# Swapping residues in an antibody against formate dehydrogenase subunit delta

Target, formate dehydrogenase subunit delta from Pseudonocardia (possibly one domain of it): MKREESSIPTNVRMANDLAPYVRHFPAAVAHVELAEYLRRYWDSRMRLALFAQIDADQSGSDPLVLAAVALLRGQGTSLPDGP

Starting antibody Fv, with heavy (H:) and light (L:) chains each numbered sequentially: VH: QVQLVQSGAEVKKPGSSVKVSCKASGGTSSTDQDGWVRQAPGQGLEWVGSVILLFRKTNYARKFQGRVTITADKSSNIAYMELTSLRFEDTAVYYCAREHSYWYYIGNQIITELSVVWGQGTTVTVSS VL: QSALTQPPSASGSPGQSVTISCTGTYNDIEYSDDVSWYQQHAGKVPKLMIFEVNQRPSGVPDRFSGSKSGNTASLTVSGLQAEDEADYYCSSSTGNRTHHVFGGGTKLTVL

Here is the predicted structure of the unmutated complex.
């Protein structure tokens, strides 16, 4: 049985594509910004699929994506105080 | 507090284009969404399109696809909406609106907040 | 937008409760957690009253509440006051929460 050489699952790939837009922030801030985008602009089906794909294999995921997902699932550091 | 100030009223001929500006005063979060909504005389609100500044995500209502371009200049804090091939039915007040969203924890619960600030509106009149 | 249907008018007397409906598709309402309600007084800009189906922005009185059941979202205004007389619009994020649609609006009259 041959394994496919690739692949980053679709939702992981889509989330990885967002990471460059926040990379200019300090690391402690960047994952919060990415998490808020995913919370606000991805629907629950997209988020749940991302979680399942990461749970199956983290190796294709950008570290900022992993940190953002941990925050969304209540596994990360505390969010900043509100405005 | 964020305030949005739009460019002045425009009178345009059919087939021409209009570009409305919306200048924000005050800071923004990365997830702010700048939206454009129009309201023809005596009619309801109609979504034209939006941009999410940080991620440069632009979306247009299907009826405007191909005729509208929404841009934002983060350095000047000005957003623009350009509508081309104007028709009589494009006569409306055009609003910009900024959504500011954030979240925080209380215990194990995520609490979300959302505010929307509206510009004063820009009247675009399309007449011969 | 033709995707969200609201009654064109609603009315109530001071102190009563009024409910305004917003009916859409599975993707626009039933599946969506991003349904909003806007209030617009004559000659004024709109104001956000409810977001994410049932959340009130800071500064909105708790007599405004939102809910949904199936393909119908609802705005309830309890303890109706004269200043509640306005046009009310529902809105939804459709598709992958990247596109927005408005309902046709409901003129609320306070008798």
């Amino acid at each position: 049985m041959k394994r496919e050489e690739s692949s980053i699952p679709t939702n992981v790939r889509m989330a990885n594509d967002l990471a460059p837009y926040v990379r200019h922030f300090p690391a402690a801030v960047a994952h919060v910004e990415l998490a808020e985008y995913l919370r606000r602009y991805w629907d629950s089906r997209m988020r749940l699929a991302l979680f399942a794909q990461i749970d199956a294999d983290q190796s294709g995921s950008d570290p900022l994506v992993l940190a953002a997902v941990a925050l969304l699932r209540g596994q990360g550091t505390s969010l900043p105080d509100g405005p | 507090q964020v305030q949005l100030v739009q460019s002045g009223a425009e009178v345009k001929k059919p087939g021409s284009s209009v570009k409305v500006s919306c200048k924000a005063s005050g800071g923004t979060s990365s997830t702010d969404q700048d939206g454009w909504v129009r309201q023809a005389p005596g009619q309801g609100l109609e979504w034209v399109g939006s941009v999410i500044l940080l991620f440069r995500k632009t979306n247009y209502a299907r009826k405007f696809q191909g005729r509208v371009t929404i841009t934002a200049d983060k350095s000047s804090n000005i957003a623009y909406m350009e509508l081309t091939s104007l028709r009589f039915e494009d006569t409306a007040v055009y609003y910009c609106a900024r959504e500011h969203s954030y979240w925080y924890y209380i215990g194990n619960q995520i609490i979300t907040e959302l505010s929307v600030v509206w510009g004063q509106g820009t009247t675009v009149t399309v007449s011969s | 937008q033709s995707a969200l249907t609201q009654p064109p008018s609603a009315s109530g007397s001071p102190g009563q409760s009024v409910t305004i409906s917003c009916t859409g598709t599975y993707n626009d309402i039933e599946y969506s957690d991003d349904v909003s309600w806007y209030q617009q007084h004559a000659g004024k800009v709109p104001k956000l009253m409810i977001f994410e189906v049932n959340q009130r922005p800071s500064g909105v009185p708790d007599r405004f509440s939102g809910s949904k059941s199936g393909n119908t979202a609802s705005l309830t205004v309890s303890g109706l006051q004269a200043e509640d007389e306005a046009d009310y619009y529902c809105s939804s994020s459709t598709g992958n929460r990247t596109h927005h649609v408005f309902g046709g609006g409901t003129k609320l009259t306070v008798l």

All structures and binding effects here are computed predictions, not experimental findings.

## 1. H:Q33N

H:Gln33, in CDR-H1, rests against the target's Tyr41 (target residues carry no prefix). Is binding predicted to be better or worse after H:Q33N?

Better. H:Asn33 still meets Tyr41, H:Thr31 now packs against that ring too, and H:Ser30 adds backbone hydrogen bonds with Glu33. A few CDR-H2 contacts fade. The shorter amide may let CDR-H1 settle closer to the target's helix. This candidate becomes the baseline.

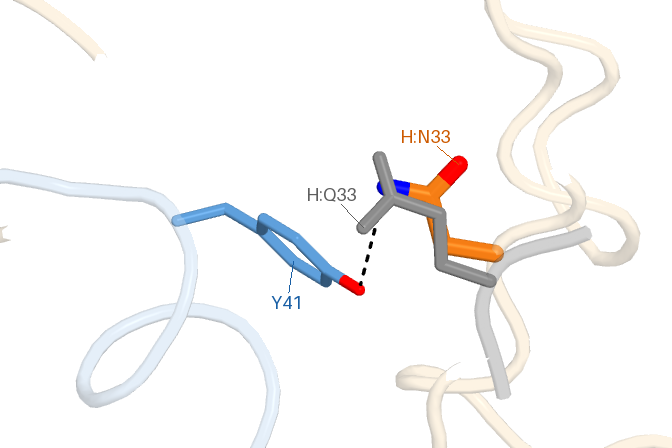
H:Q33N beside Tyr41, with the old side chain gray, the new one orange and target residues blue. The close-ups each come from a single predicted structure, whose polar contacts are dashed; the text follows the consensus of the predictions, so the two can differ.

## 2. H:E99D

H:Glu99, in CDR-H3, forms a salt bridge with Arg40 and both packs against and hydrogen-bonds to Tyr41. True or false: H:E99D strengthens predicted binding.

False; modelled binding gets weaker. H:Asp99 keeps the salt bridge but lets go of Tyr41, and H:Ser30 loses contacts with Glu33. Aspartate has the same charge on a shorter arm, so reach probably matters here. The baseline keeps glutamate.

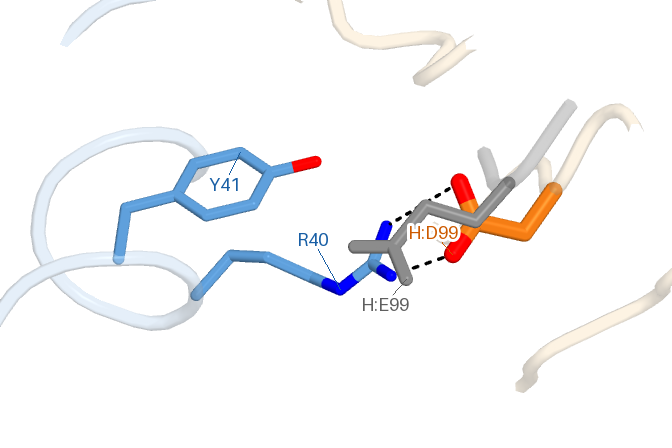
H:E99D with the target's Arg40 and Tyr41.

## 3. H:I52A and L:E52Y

H:Ile52, in CDR-H2, lies against Tyr37 and Tyr41, while L:Glu52, in CDR-L2, forms salt bridges with Arg39 and Arg40. Is the candidate with H:I52A and L:E52Y expected to be a stronger binder?

No, it is a weaker one in the prediction. The antibody shifts on the target, and H:Ala52 has no lasting contact. L:Tyr52 leans on the arginines but cannot offset their charge. Lost hydrophobic packing, lost charge pairing or both could be responsible. Neither swap is kept.

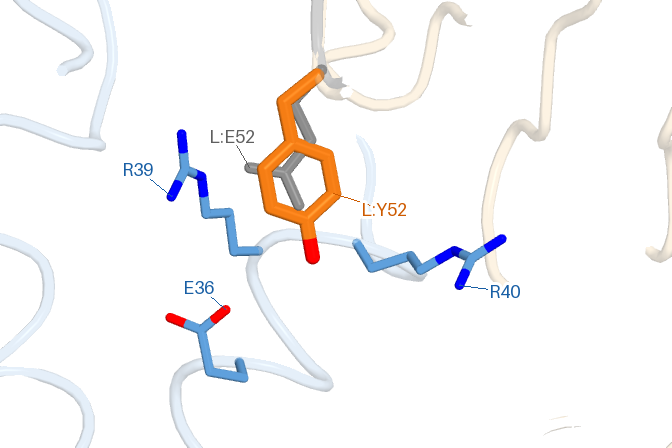
L:E52Y with the target's Glu36, Arg39 and Arg40, the old binder laid onto the new pose.

## 4. H:I52V and L:E52R

The baseline still has H:Ile52 against Tyr37 and Tyr41, and L:Glu52 paired with Arg39 and Arg40. Suppose you need a binder at least as good. Is the candidate with H:I52V and L:E52R predicted to clear that bar?

No, it falls short. H:Val52 keeps touching the tyrosines, but L:Arg52 makes no stable contact and the binding pose moves. Repulsion from the target's arginines is a plausible cause, although the paired swaps cannot be separated. Both are dropped.

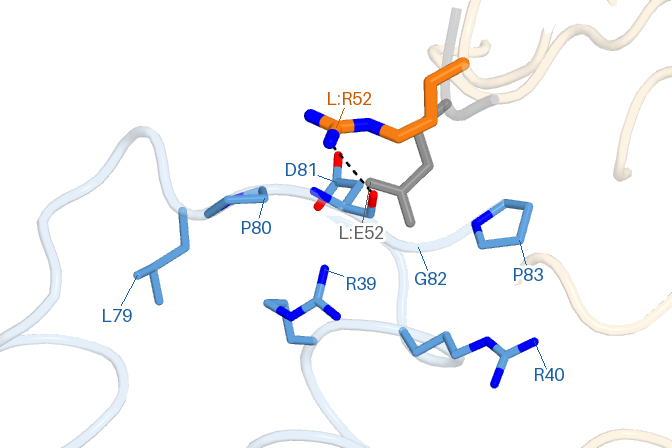
L:E52R with the target's Arg39, Arg40 and Leu79 through Pro83.

## 5. H:S29G

H:Ser29, in CDR-H1, only grazes Glu33. Would the H:S29G candidate be expected to bind better or worse than the baseline?

Neither; about the same. H:Gly29 has no persistent contact. H:Ser30 loses its backbone hydrogen bonds with Glu33, while H:Thr31 gains a hydrogen bond to that residue. The serine probably contributes little, and its neighbours seem able to trade contacts. The baseline stands.

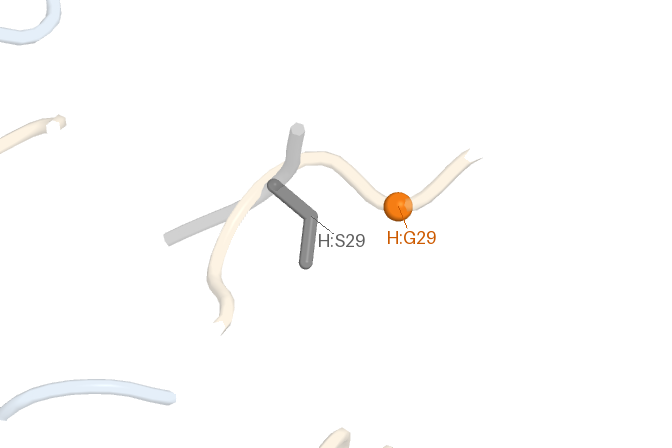
H:S29G with the old binder laid onto the new pose and no target residue close enough to draw.

## 6. H:F55M

H:Phe55, in CDR-H2, sits against Leu18, Tyr21 and Tyr37. Is binding predicted to be better or worse after H:F55M?

Neither; it should be similar. H:Met55 retains Leu18 and Tyr21 but gives up Tyr37. H:Ile52 also leaves Tyr37, while H:Leu54 takes up contact with it. An aromatic ring appears dispensable at this position. The swap is not adopted.

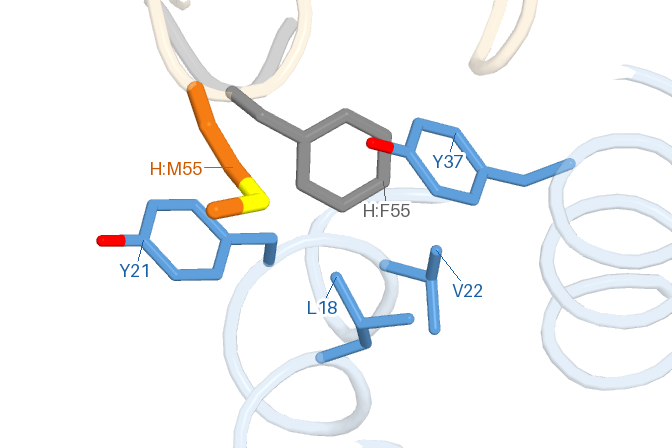
H:F55M with the target's Leu18, Tyr21, Val22 and Tyr37.

## 7. H:E99T

H:Glu99 reaches both Arg40, through a salt bridge, and Tyr41. True or false: H:E99T strengthens predicted binding.

False; computed binding weakens. H:Thr99 merely brushes Arg40 and misses Tyr41, and H:Thr31 stops packing against Tyr41. Threonine is short and neutral. Taken with the aspartate result, this suggests that the site favors a carboxylate with glutamate's reach, which the baseline retains.

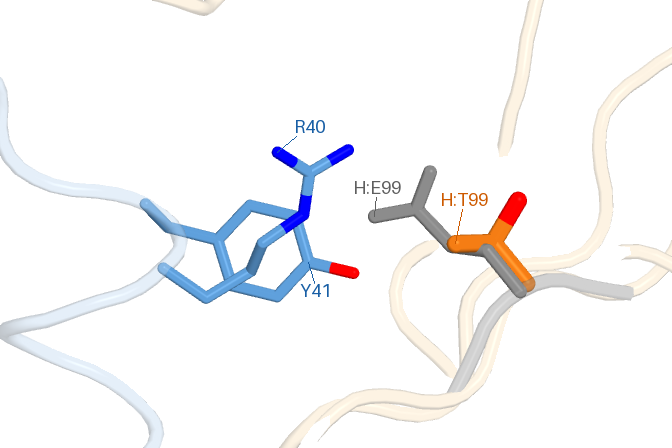
H:E99T with the target's Arg40 and Tyr41.

## 8. H:S101L

H:Ser101, in CDR-H3, hydrogen-bonds to Arg39 and nestles against Arg40. Is the H:S101L candidate expected to be a stronger binder?

No, it is modelled as weaker. H:Leu101 presses against Glu36 and Arg40, but the hydrogen bond is gone. The pose shifts, with H:Trp103 picking up Val32 and Glu33 and H:Ser30 losing contacts with Glu33. A bulky, nonpolar side chain probably fits poorly among these charged residues. Serine stays.

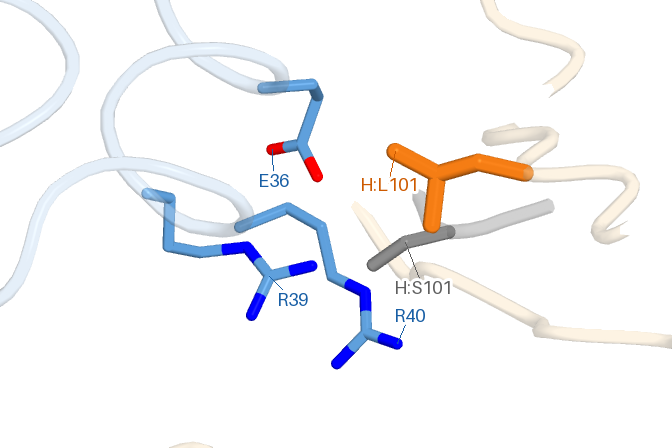
H:S101L with the target's Glu36, Arg39 and Arg40.

## 9. H:L54P

H:Leu54, in CDR-H2, makes only glancing contact with Tyr21, Val22, His24 and Phe25. If you need to match or beat the baseline, is the H:L54P candidate predicted to qualify?

No, it falls short. H:Pro54 skims just Tyr21 and Val22, the antibody sits differently, and H:Ser30 loses its hydrogen bonds with Glu33. Such faint local contacts hardly explain the result. Proline restricts the backbone and lacks an amide hydrogen, so it may distort the loop. The swap is discarded.

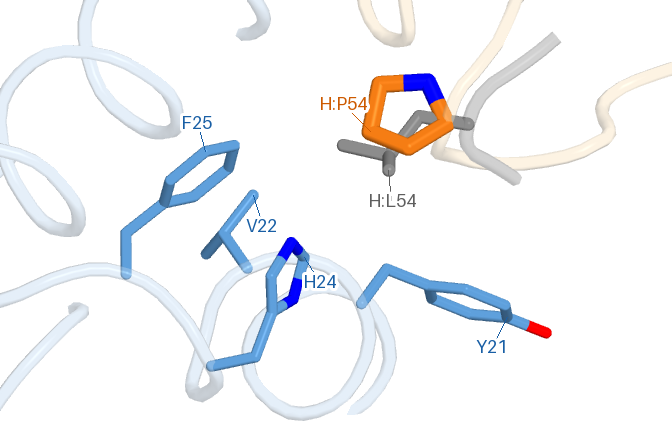
H:L54P with the target's Tyr21, Val22, His24 and Phe25.

## 10. H:F55N

The baseline's H:Phe55 rests on Leu18, Tyr21 and Tyr37. Would the H:F55N candidate be expected to bind better or worse than the baseline?

Better than the baseline. H:Asn55 gives up Leu18, stays against Tyr21 and Tyr37, and adds a hydrogen bond to Tyr37. H:Thr31 and H:Leu54 also gain contact with Tyr37, though H:Ser30 loosens its hold on Glu33.

Tyrosine offers a polar hydroxyl as well as a ring. The side chains of phenylalanine and methionine form no hydrogen bond here, which may explain why a small amide outdoes both. This candidate is the new baseline.

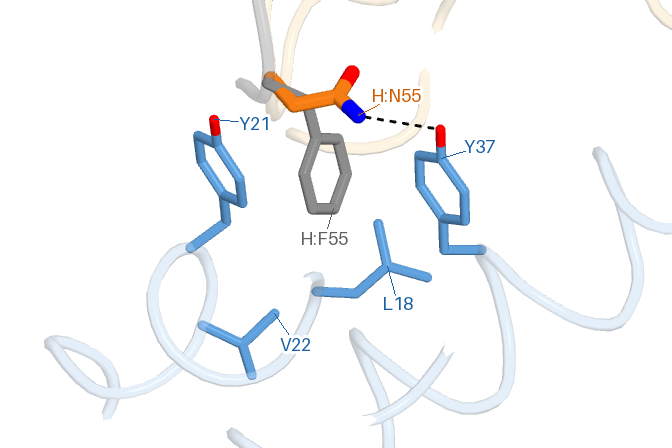
H:F55N with the target's Leu18, Tyr21, Val22 and Tyr37.

## 11. H:W103F and H:T112Y

In CDR-H3, H:Trp103 lies among Ala35, Arg39, Leu71, Leu72 and Leu79, and H:Thr112 touches Arg39. Is binding predicted to be better or worse after H:W103F and H:T112Y together?

Better. H:Phe103 occupies much the same site, losing Leu72 and gaining Glu36, while H:Tyr112 lies against Arg39. H:Thr31 gains a hydrogen bond to Glu36 and H:Asn33 a backbone hydrogen bond to Tyr41, although H:Ser101 loses its bonds to Glu36 and Arg39.

The smaller ring may fit more comfortably, and tyrosine offers arginine a broad aromatic face. Neither swap can be credited alone, and both enter the baseline.

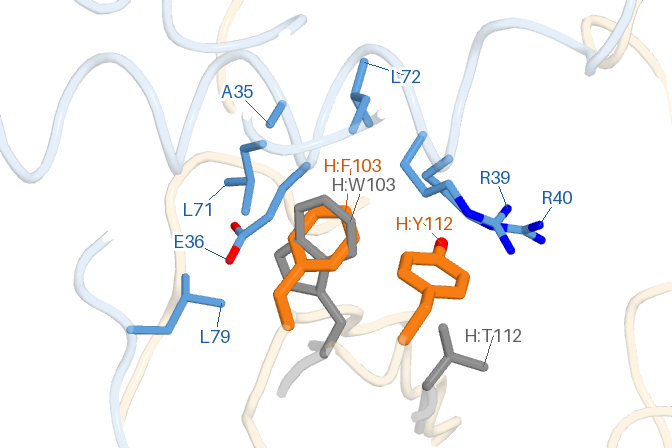
H:W103F and H:T112Y with the target's Ala35, Glu36, Arg39, Arg40, Leu71, Leu72 and Leu79.

## 12. H:Q109E

H:Gln109, in CDR-H3, has no consistent contact with the target. True or false: H:Q109E strengthens predicted binding.

False; modelled binding is essentially unchanged. H:Glu109 does not engage the target either. The added negative charge is presumably too far from the arginines to help. The baseline keeps glutamine.

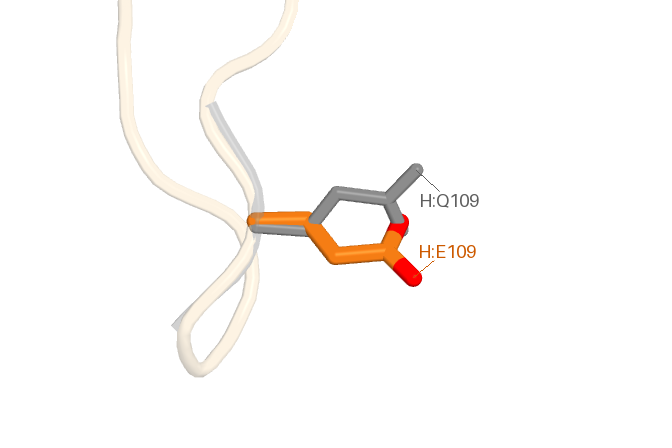
H:Q109E, with no target residue close enough to draw.

## 13. H:F103Y

H:Phe103 is tucked against Ala35, Glu36, Arg39, Leu71 and Leu79. Is the H:F103Y candidate expected to be a stronger binder?

No, it is predicted to be weaker. H:Tyr103 leaves most of those partners for the target's C-terminal tail, touching Leu79 and Pro80 and hydrogen-bonding to the backbone of Pro80 and Gly82. CDR-H1 also loses bonds to Glu36 and Tyr41. The largely nonpolar site accepts tryptophan or phenylalanine but may have no place for a hydroxyl at the ring's tip. Phenylalanine stays.

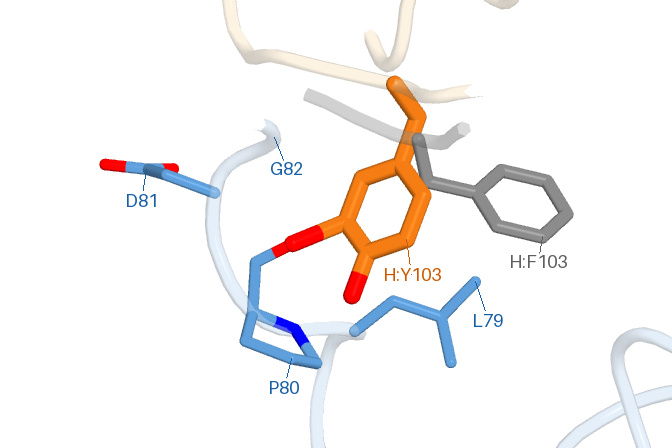
H:F103Y with the target's Leu79 through Gly82, the old binder laid onto the new pose.

## 14. H:T31R and H:I52M

H:Thr31 touches Glu33, Glu36 and Tyr37, hydrogen-bonds to Glu36, and makes a backbone hydrogen bond with Tyr41. H:Ile52 lies against Tyr37 and Tyr41. You again need at least the baseline's binding. Is the candidate with H:T31R and H:I52M predicted to deliver it?

No, it falls short. H:Arg31 gains a salt bridge with Glu33 but loses Tyr37 and the threonine's hydrogen bonds. H:Ser30 and H:Asn33 lose their hydrogen bonds too, while H:Met52 keeps the isoleucine's partners. The salt bridge may not repay the disrupted CDR-H1 network, though methionine could share the blame. Neither swap is carried forward.

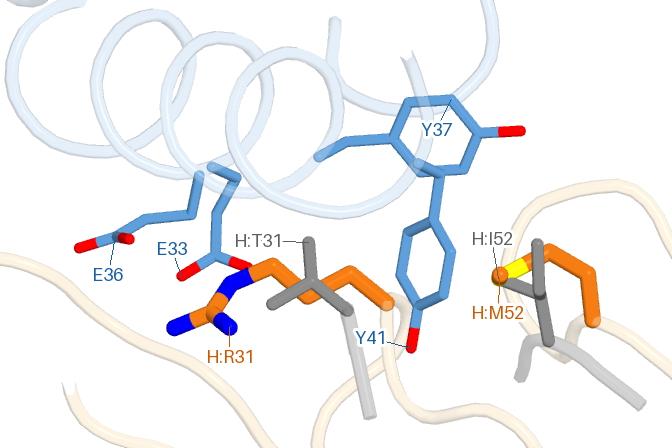
H:T31R and H:I52M with the target's Glu33, Glu36, Tyr37 and Tyr41.

## 15. H:Y105W

H:Tyr105, in CDR-H3, leans on Leu79. Would the H:Y105W candidate be expected to bind better or worse than the baseline?

Neither; about the same. H:Trp105 keeps Leu79, adds Gly76 and forms backbone-to-backbone hydrogen bonds with Pro80 and Gly82. These extra contacts lie on the target's tail, which may be too flexible to reward them. The baseline is unchanged.

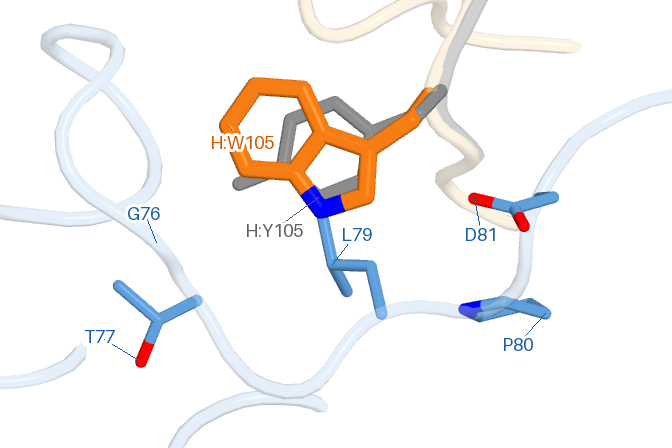
H:Y105W with the target's Gly76, Thr77, Leu79, Pro80 and Asp81.

## What this target wants from a binder

The best design carries H:Q33N, H:F55N, H:W103F and H:T112Y. It is predicted to bind far better than the starting antibody, with a confidently modelled interface.

Its sequence: VH: QVQLVQSGAEVKKPGSSVKVSCKASGGTSSTDNDGWVRQAPGQGLEWVGSVILLNRKTNYARKFQGRVTITADKSSNIAYMELTSLRFEDTAVYYCAREHSYFYYIGNQIIYELSVVWGQGTTVTVSS VL: QSALTQPPSASGSPGQSVTISCTGTYNDIEYSDDVSWYQQHAGKVPKLMIFEVNQRPSGVPDRFSGSKSGNTASLTVSGLQAEDEADYYCSSSTGNRTHHVFGGGTKLTVL

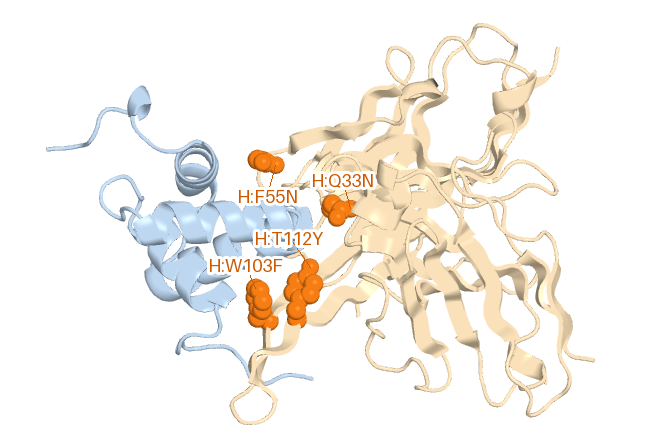
The final complex, with the target pale blue, the binder pale orange and side chains that differ from the start as orange spheres.

The interface centres on the target's helical stretch from Glu33 to Tyr41. Around Tyr37 and Tyr41, the predictions favor compact polar side chains, notably H:Asn33 and H:Asn55. The best design also keeps H:Thr31 for hydrogen bonding and hydrophobic H:Ile52 and H:Leu54 for packing, although positions H:31 and H:52 are never tested alone.

At Arg39 and Arg40, the predictions favor acidic partners: H:Glu99, whose length seems important, and probably L:Glu52. L:Asp34, which is untested, also pairs with Arg40. Nearby, small polar H:Ser101 is preferred to leucine. The patch formed by Ala35, Leu71 and Leu79 suits H:Phe103, in combination with H:Tyr112 against Arg39.

The predictions argue against shortening or neutralizing H:Glu99, placing proline at H:54 or adding a hydroxyl to H:Phe103. Less certainly, they disfavor removing the acid at L:52 or putting arginine at H:31. The swaps tried at H:29, H:105 and H:109 bring no predicted gain, even where they add contacts with the target's tail.